# A minibinder against a DRBM domain from Hydnum rufescens

The starting design is a 71-residue minibinder that rests its second and third helices against a DRBM domain-containing protein from Hydnum rufescens UP504.

Target: MSSSSTPSPAVVAARSHTRLLNNVLQSNRQDLGWKEELVEVSHKPQSIYWNVTAVVDGDPMGSGSAPKLRVAKDRAARETLILLGKIEE

Starting binder: SRRELERELRELRREIAREAAAQRANGRVNRRARFILRILARMNRFPAPYSPEGIRFAIRVYRNLLRRLRA

Predicted starting complex, target first:
Amino acid sequence: MSSSSTPSPAVVAARSHTRLLNNVLQSNRQDLGWKEELVEVSHKPQSIYWNVTAVVDGDPMGSGSAPKLRVAKDRAARETLILLGKIEE
Amino acid sequence: SRRELERELRELRREIAREAAAQRANGRVNRRARFILRILARMNRFPAPYSPEGIRFAIRVYRNLLRRLRA
Repeated sequence: MSSSSTPSPAVVAARSHTRLLNNVLQSNRQDLGWKEELVEVSHKPQSIYWNVTAVVDGDPMGSGSAPKLRVAKDRAARETLILLGKIEE
Repeated sequence: SRRELERELRELRREIAREAAAQRANGRVNRRARFILRILARMNRFPAPYSPEGIRFAIRVYRNLLRRLRA
């Protein structure tokens, strides 16, 4: 019985869509940028969210929102990967 | 100006609504189109950005998604 195993692309994506997106774009020699915007809900000051949009070769792609920047970026990366046809919803 | 950008955003939202209706009438809304339409619906519920720079960026996002919807 082989003791070797390698996580599938789907398992790797589940851990970090940001990492997968970066790897995909680097292999295609495409530029990856991020538009990050902090939003505060005026009547609930503790309700602060990040809006993040992935930008591929200057072209805005997927977006995500979350209280933590890292989570918002991962959501934007996931949406971008789906739009690029690299993963399924 | 900010007012011009806000008008452009409103017109773009109307264009997206027309395209969505046209695609539903065509009866050929596939899985990819439905995903893009869900993204657009989510964005339409999002509060407008405060700055002209933010509005201009949102317009670019909507235009890119509309392009992909039509493709």

On binder helix 2, F35 and I39 lie against the target helix carrying E79, I82 and L83, while R38 and R42 form salt bridges with target E89 and E79, respectively. Helix 3 crosses the target's strands, with binder F57, R60, V61 and N64 gathered around target P60.

The structures and outcomes described here are all computed, not measured. Every mutation is in the binder, and each mutant is made from and compared with the current lead, the best design up to that point.

## V61R

What happens when V61 on helix 3 becomes arginine? Predicted affinity rises sharply, and this mutant becomes the current lead. Valine only packs against target P60. Arginine keeps that contact and adds a hydrogen bond to target S63, probably because it is long enough to cover the proline and still reach a polar partner.

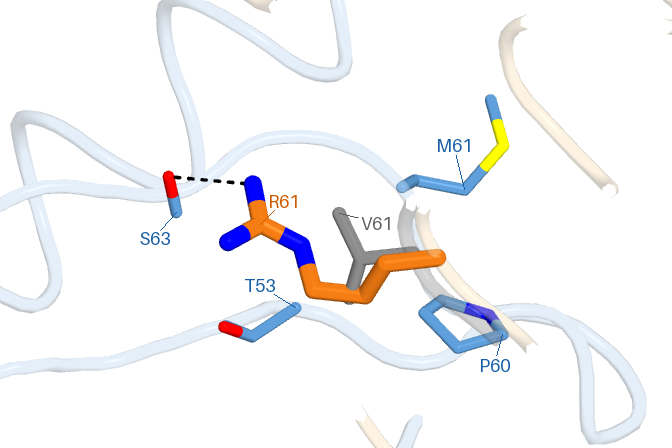
V61R with target T53, P60, M61 and S63, with the old side chain gray, the new one orange and target residues blue. Throughout, dashed lines are the polar contacts of just the one model drawn; the description keeps to bonds found in a majority of the models.

## R60A

How does R60A, next door, fare? It is predicted to be beneficial and is carried forward. Arginine's hydrogen bond to the backbone of target G58 disappears, but alanine still packs on target P60. That bond may not repay the cost of immobilizing a long side chain, and alanine suits a helix well.

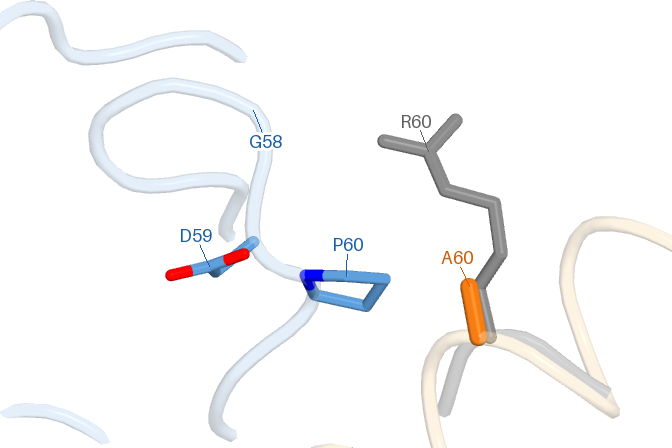
R60A with target G58, D59 and P60.

## R38Q

What does R38Q do on helix 2? It is expected to reduce affinity, so the lead stands. Arginine forms a salt bridge with target E89, which neutral glutamine only grazes, suggesting that the charge matters. Binder R42 also loses a hydrogen bond to target S63.

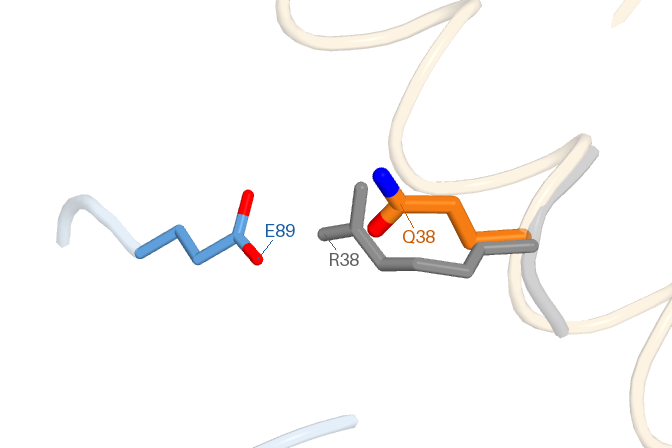
R38Q with target E89.

## N64V

What follows from N64V on helix 3? The mutation is predicted to be neutral and is not adopted. Asparagine's hydrogen bond to the backbone of target P60 gives way to valine packing on target D59, while binder R31 gains a salt bridge with target E88. These changes appear to balance.

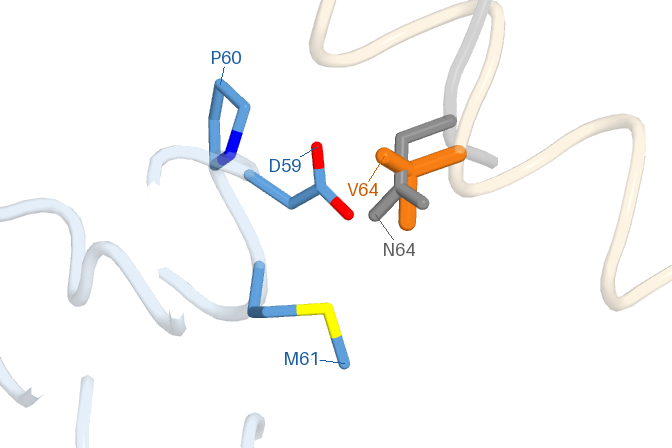
N64V with target D59, P60 and M61.

## R32F + I39E + F57Y + R67Y

How do R32F + I39E + F57Y + R67Y act together? Predicted affinity falls steeply, and the lead is unchanged. The mutant cannot be placed reliably, so its contacts are unknown. In the lead, R32 hydrogen-bonds to the backbone of target L83, I39 packs on target E79 and L83, F57 covers target K35, T53, V55 and P60, and R67 pairs with target D59. Putting glutamate near E79 could cause repulsion, but no mutation is tested separately.

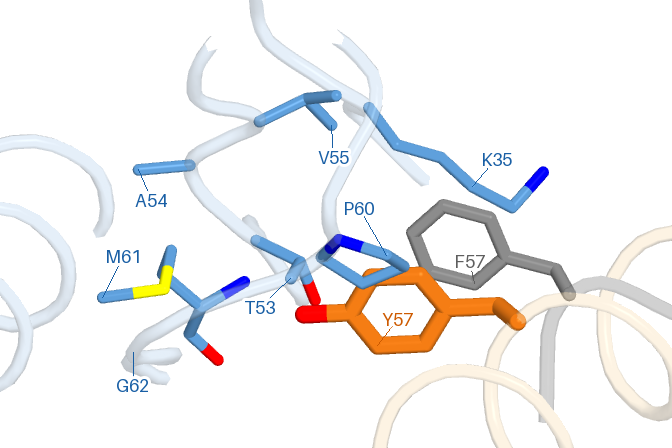
F57Y, laid onto the earlier design's pose, with target K35, T53, V55 and P60.

## F35A

What if F35 on helix 2 becomes alanine? The change is predicted to be strongly deleterious and is dropped. Phenylalanine spans target E79, I82, L83 and E89, whereas alanine merely brushes I82 and E89. New contacts from binder R31 and R38 apparently cannot replace the ring's broad nonpolar surface.

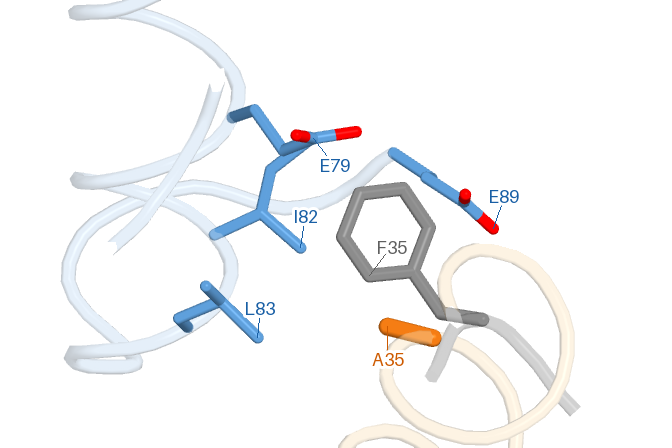
F35A with target E79, I82, L83 and E89.

## I36V + A60M + R61T + R67V

What is the effect of I36V + A60M + R61T + R67V? Predicted affinity is much lower, so the set is discarded. No dependable binding arrangement emerges. In the lead, I36 skims target L83, A60 packs on target P60 and R67 pairs with target D59, while R61 engages target P60, the M61 backbone, S63 and E79. Threonine probably lacks that reach, though the other mutations may share the blame.

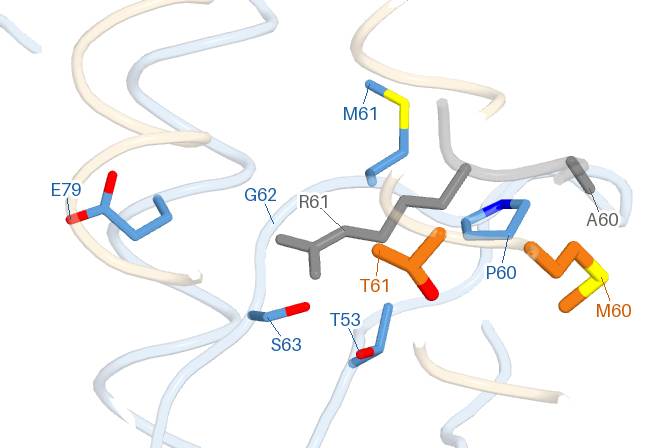
R61T + A60M with target P60, M61, S63 and E79.

## R31S + R68I

Where does R31S + R68I leave the design? The pair is expected to enhance affinity and gives a new lead. On helix 2, R31 hardly meets target E89, and serine makes no lasting contact. On helix 3, isoleucine packs on target M61 as arginine did, and binder N64 gains packing on target D59. A nonpolar side chain may suit the methionine better, but the mutations' contributions cannot be separated.

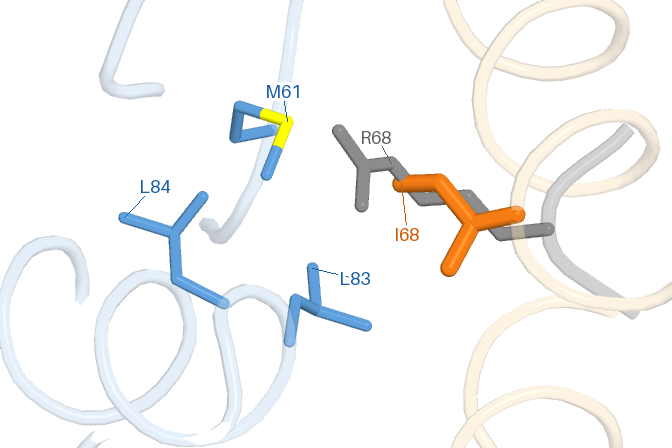
R68I with target M61, L83 and L84.

## R42Y + R67F

How does the design respond to R42Y + R67F? Predicted affinity falls, and neither mutation is kept. R42's salt bridge with target E79 and R67's slight contact with target D59 vanish, and neither ring finds a steady partner. Binder I39 also loses target L83, and binder R61 its bond to the target M61 backbone. Removing positive charge beside acidic residues is a plausible cause.

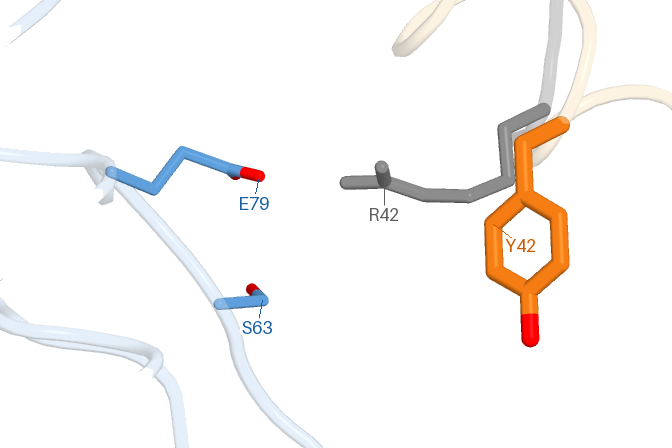
R42Y with target S63 and E79.

## F35L

What about leucine in place of F35? F35L is predicted to be deleterious, leaving the lead in place. Leucine retains target I82 and L83 but loses E79 and E89, although binder R67 gains a salt bridge with target D59. Being hydrophobic seems insufficient here without the ring's breadth.

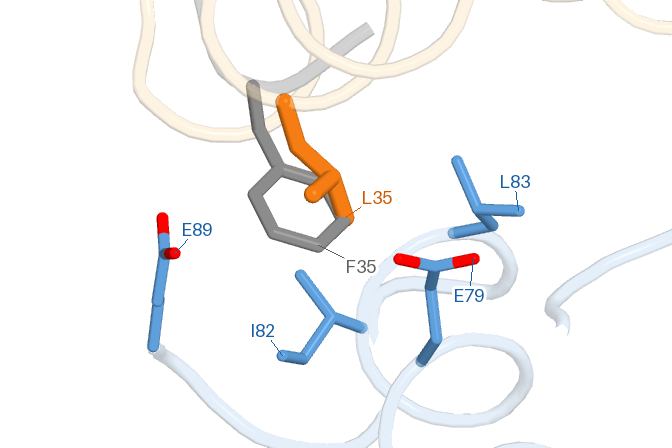
F35L with target E79, I82, L83 and E89.

## A33V + L40Y + N64V + A71Q

What comes of A33V + L40Y + N64V + A71Q? Predicted affinity is higher, and all four mutations enter the lead. Positions 33 and 40 on helix 2 and position 71 at the chain's end make no steady target contact before or after. V64 packs on target D59 and P60, giving up asparagine's backbone hydrogen bond.

Elsewhere, binder R67 gains a salt bridge with target D59 and I68 gains target L83, while binder I36, F57 and R61 each lose a contact. Since N64V alone was predicted to be neutral in an earlier lead, the gain may involve a subtle repositioning of the helices, but the contacts do not settle it.

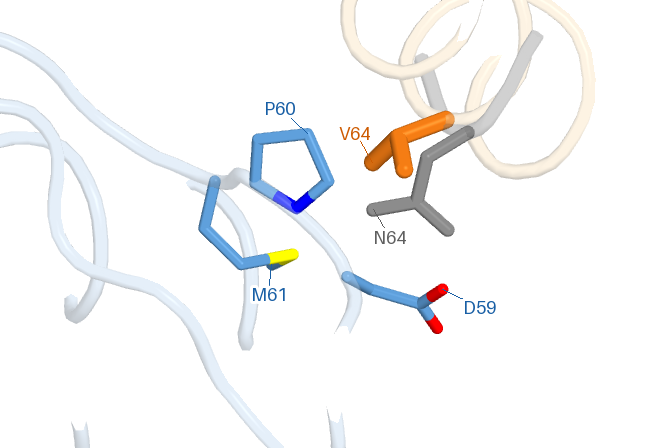
N64V with target D59, P60 and M61.

## R61A + R67G

What does R61A + R67G do on helix 3? It is expected to reduce affinity greatly and is rejected. The mutant's position on the target is uncertain. It lacks the side chains that reach target P60 and S63 (R61) and D59 (R67), and glycine may also loosen the helix.

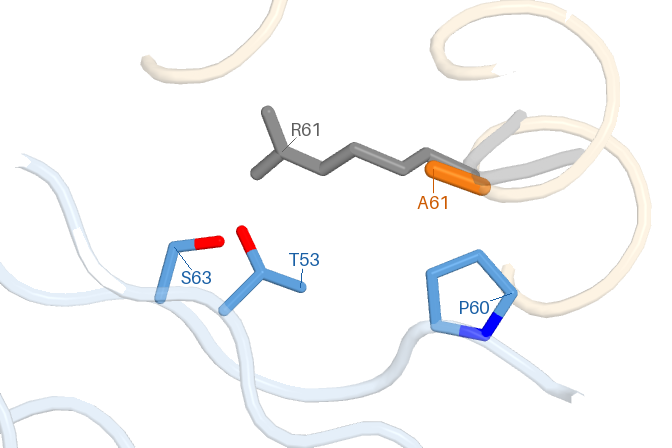
R61A, laid onto the earlier design's pose, with target T53, P60 and S63.

## L65A

How much does L65A on helix 3 change? Predicted affinity falls a long way, so leucine stays. L65 only just reaches target L83, and alanine makes no steady contact. Binder V64 loses target P60, while binder R61 gains a salt bridge with target E79. These changes hardly explain so large an effect, and leucine may instead support the binder's own helix packing.

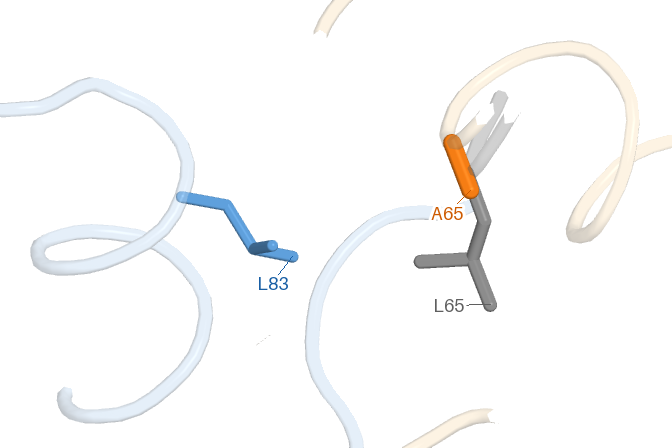
L65A with target L83.

## F35V + R45V

What results from F35V + R45V on helix 2? Predicted affinity is lower, and the lead holds. V35 touches the same target residues as phenylalanine, and position 45 has no steady contact either way. Binder S31 and R34 gain contacts with the target's tail, while V64 loses target P60. Valine may fill the site less completely, consistent with alanine and leucine, but R45V could also contribute.

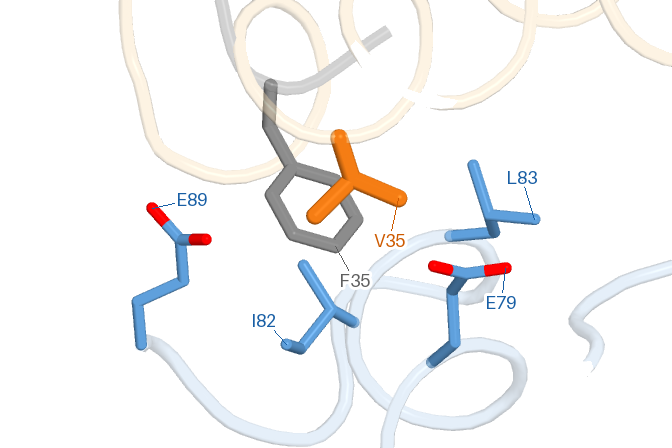
F35V with target E79, I82, L83 and E89.

## I36E + R38Q + F57W + A60S

How does I36E + R38Q + F57W + A60S perform? The combination is predicted to be highly deleterious and is set aside. Its placement is unreliable. It removes R38's salt bridge with target E89, puts a charge where I36 skims target L83, and alters F57 and A60, which both pack on target P60. Only R38Q has been tested alone, and it lowered predicted affinity.

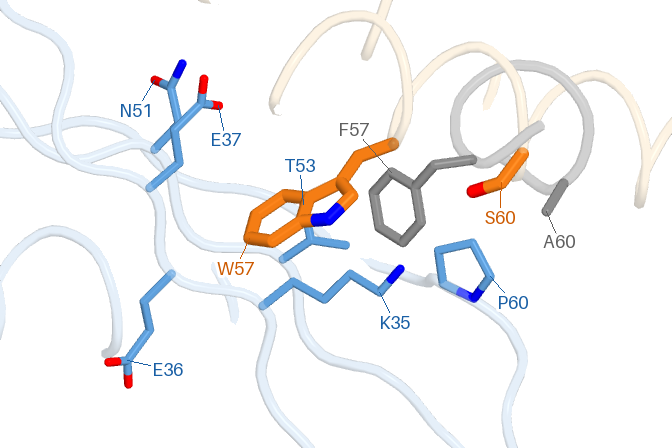
F57W + A60S with target K35, T53 and P60.

## R38Q + R42D + F57W + R61Q

What happens with R38Q + R42D + F57W + R61Q? Predicted affinity drops sharply, and the lead is retained. No trustworthy complex is obtained. The arginines serving target E89, E79 and S63 are gone, and aspartate may repel E79. Whether tryptophan alone could replace F57 over target K35, T53 and P60 remains open.

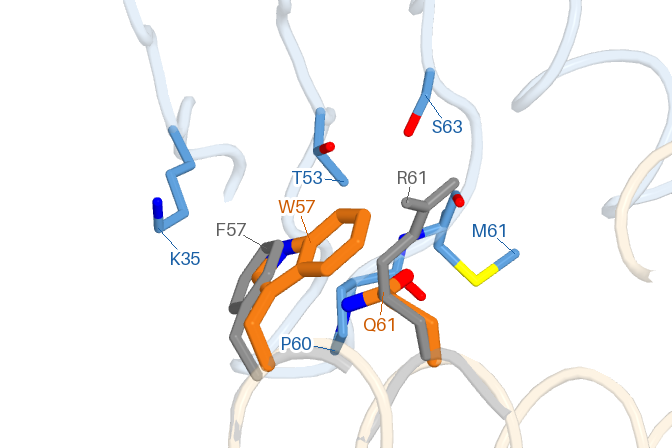
F57W + R61Q, laid onto the earlier design's pose, with target K35, T53, P60, M61 and S63.

## The final design

The best design overall carries R31S + A33V + L40Y + R60A + V61R + N64V + R68I + A71Q. Its predicted affinity is much higher than the starting design's, and its interface is modelled with confidence.

Final binder: SRRELERELRELRREIAREAAAQRANGRVNSRVRFILRIYARMNRFPAPYSPEGIRFAIARYRVLLRILRQ

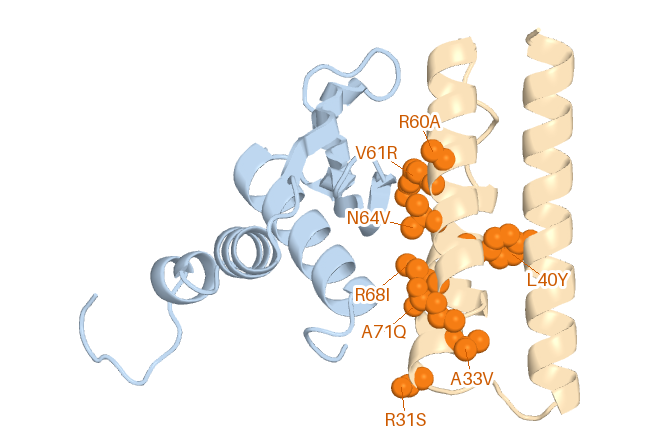
The final complex, with the target pale blue, the binder pale orange and side chains that differ from the start as orange spheres.

## What this target wants

Against the target helix, the predictions favor a broad aromatic side chain at binder position 35, covering target I82 and L83. Binder I39 and I68 add nonpolar packing on L83, and L65 is worth keeping despite its slight contact. Positive charge suits the surrounding acids, with binder R38 facing target E89, R42 facing E79 and R67 facing D59, although only R38 is tested alone.

Along the strands, the predictions favor enclosing target P60 with binder F57, a small A60 and a long R61 that also hydrogen-bonds to target S63. Position 64 accepts asparagine or valine.

They disfavor shrinking binder F35 or L65 and removing the charge at 38. Less certainly, since the evidence comes from combined mutations, they also disfavor replacing R61 or placing acidic side chains near target E79.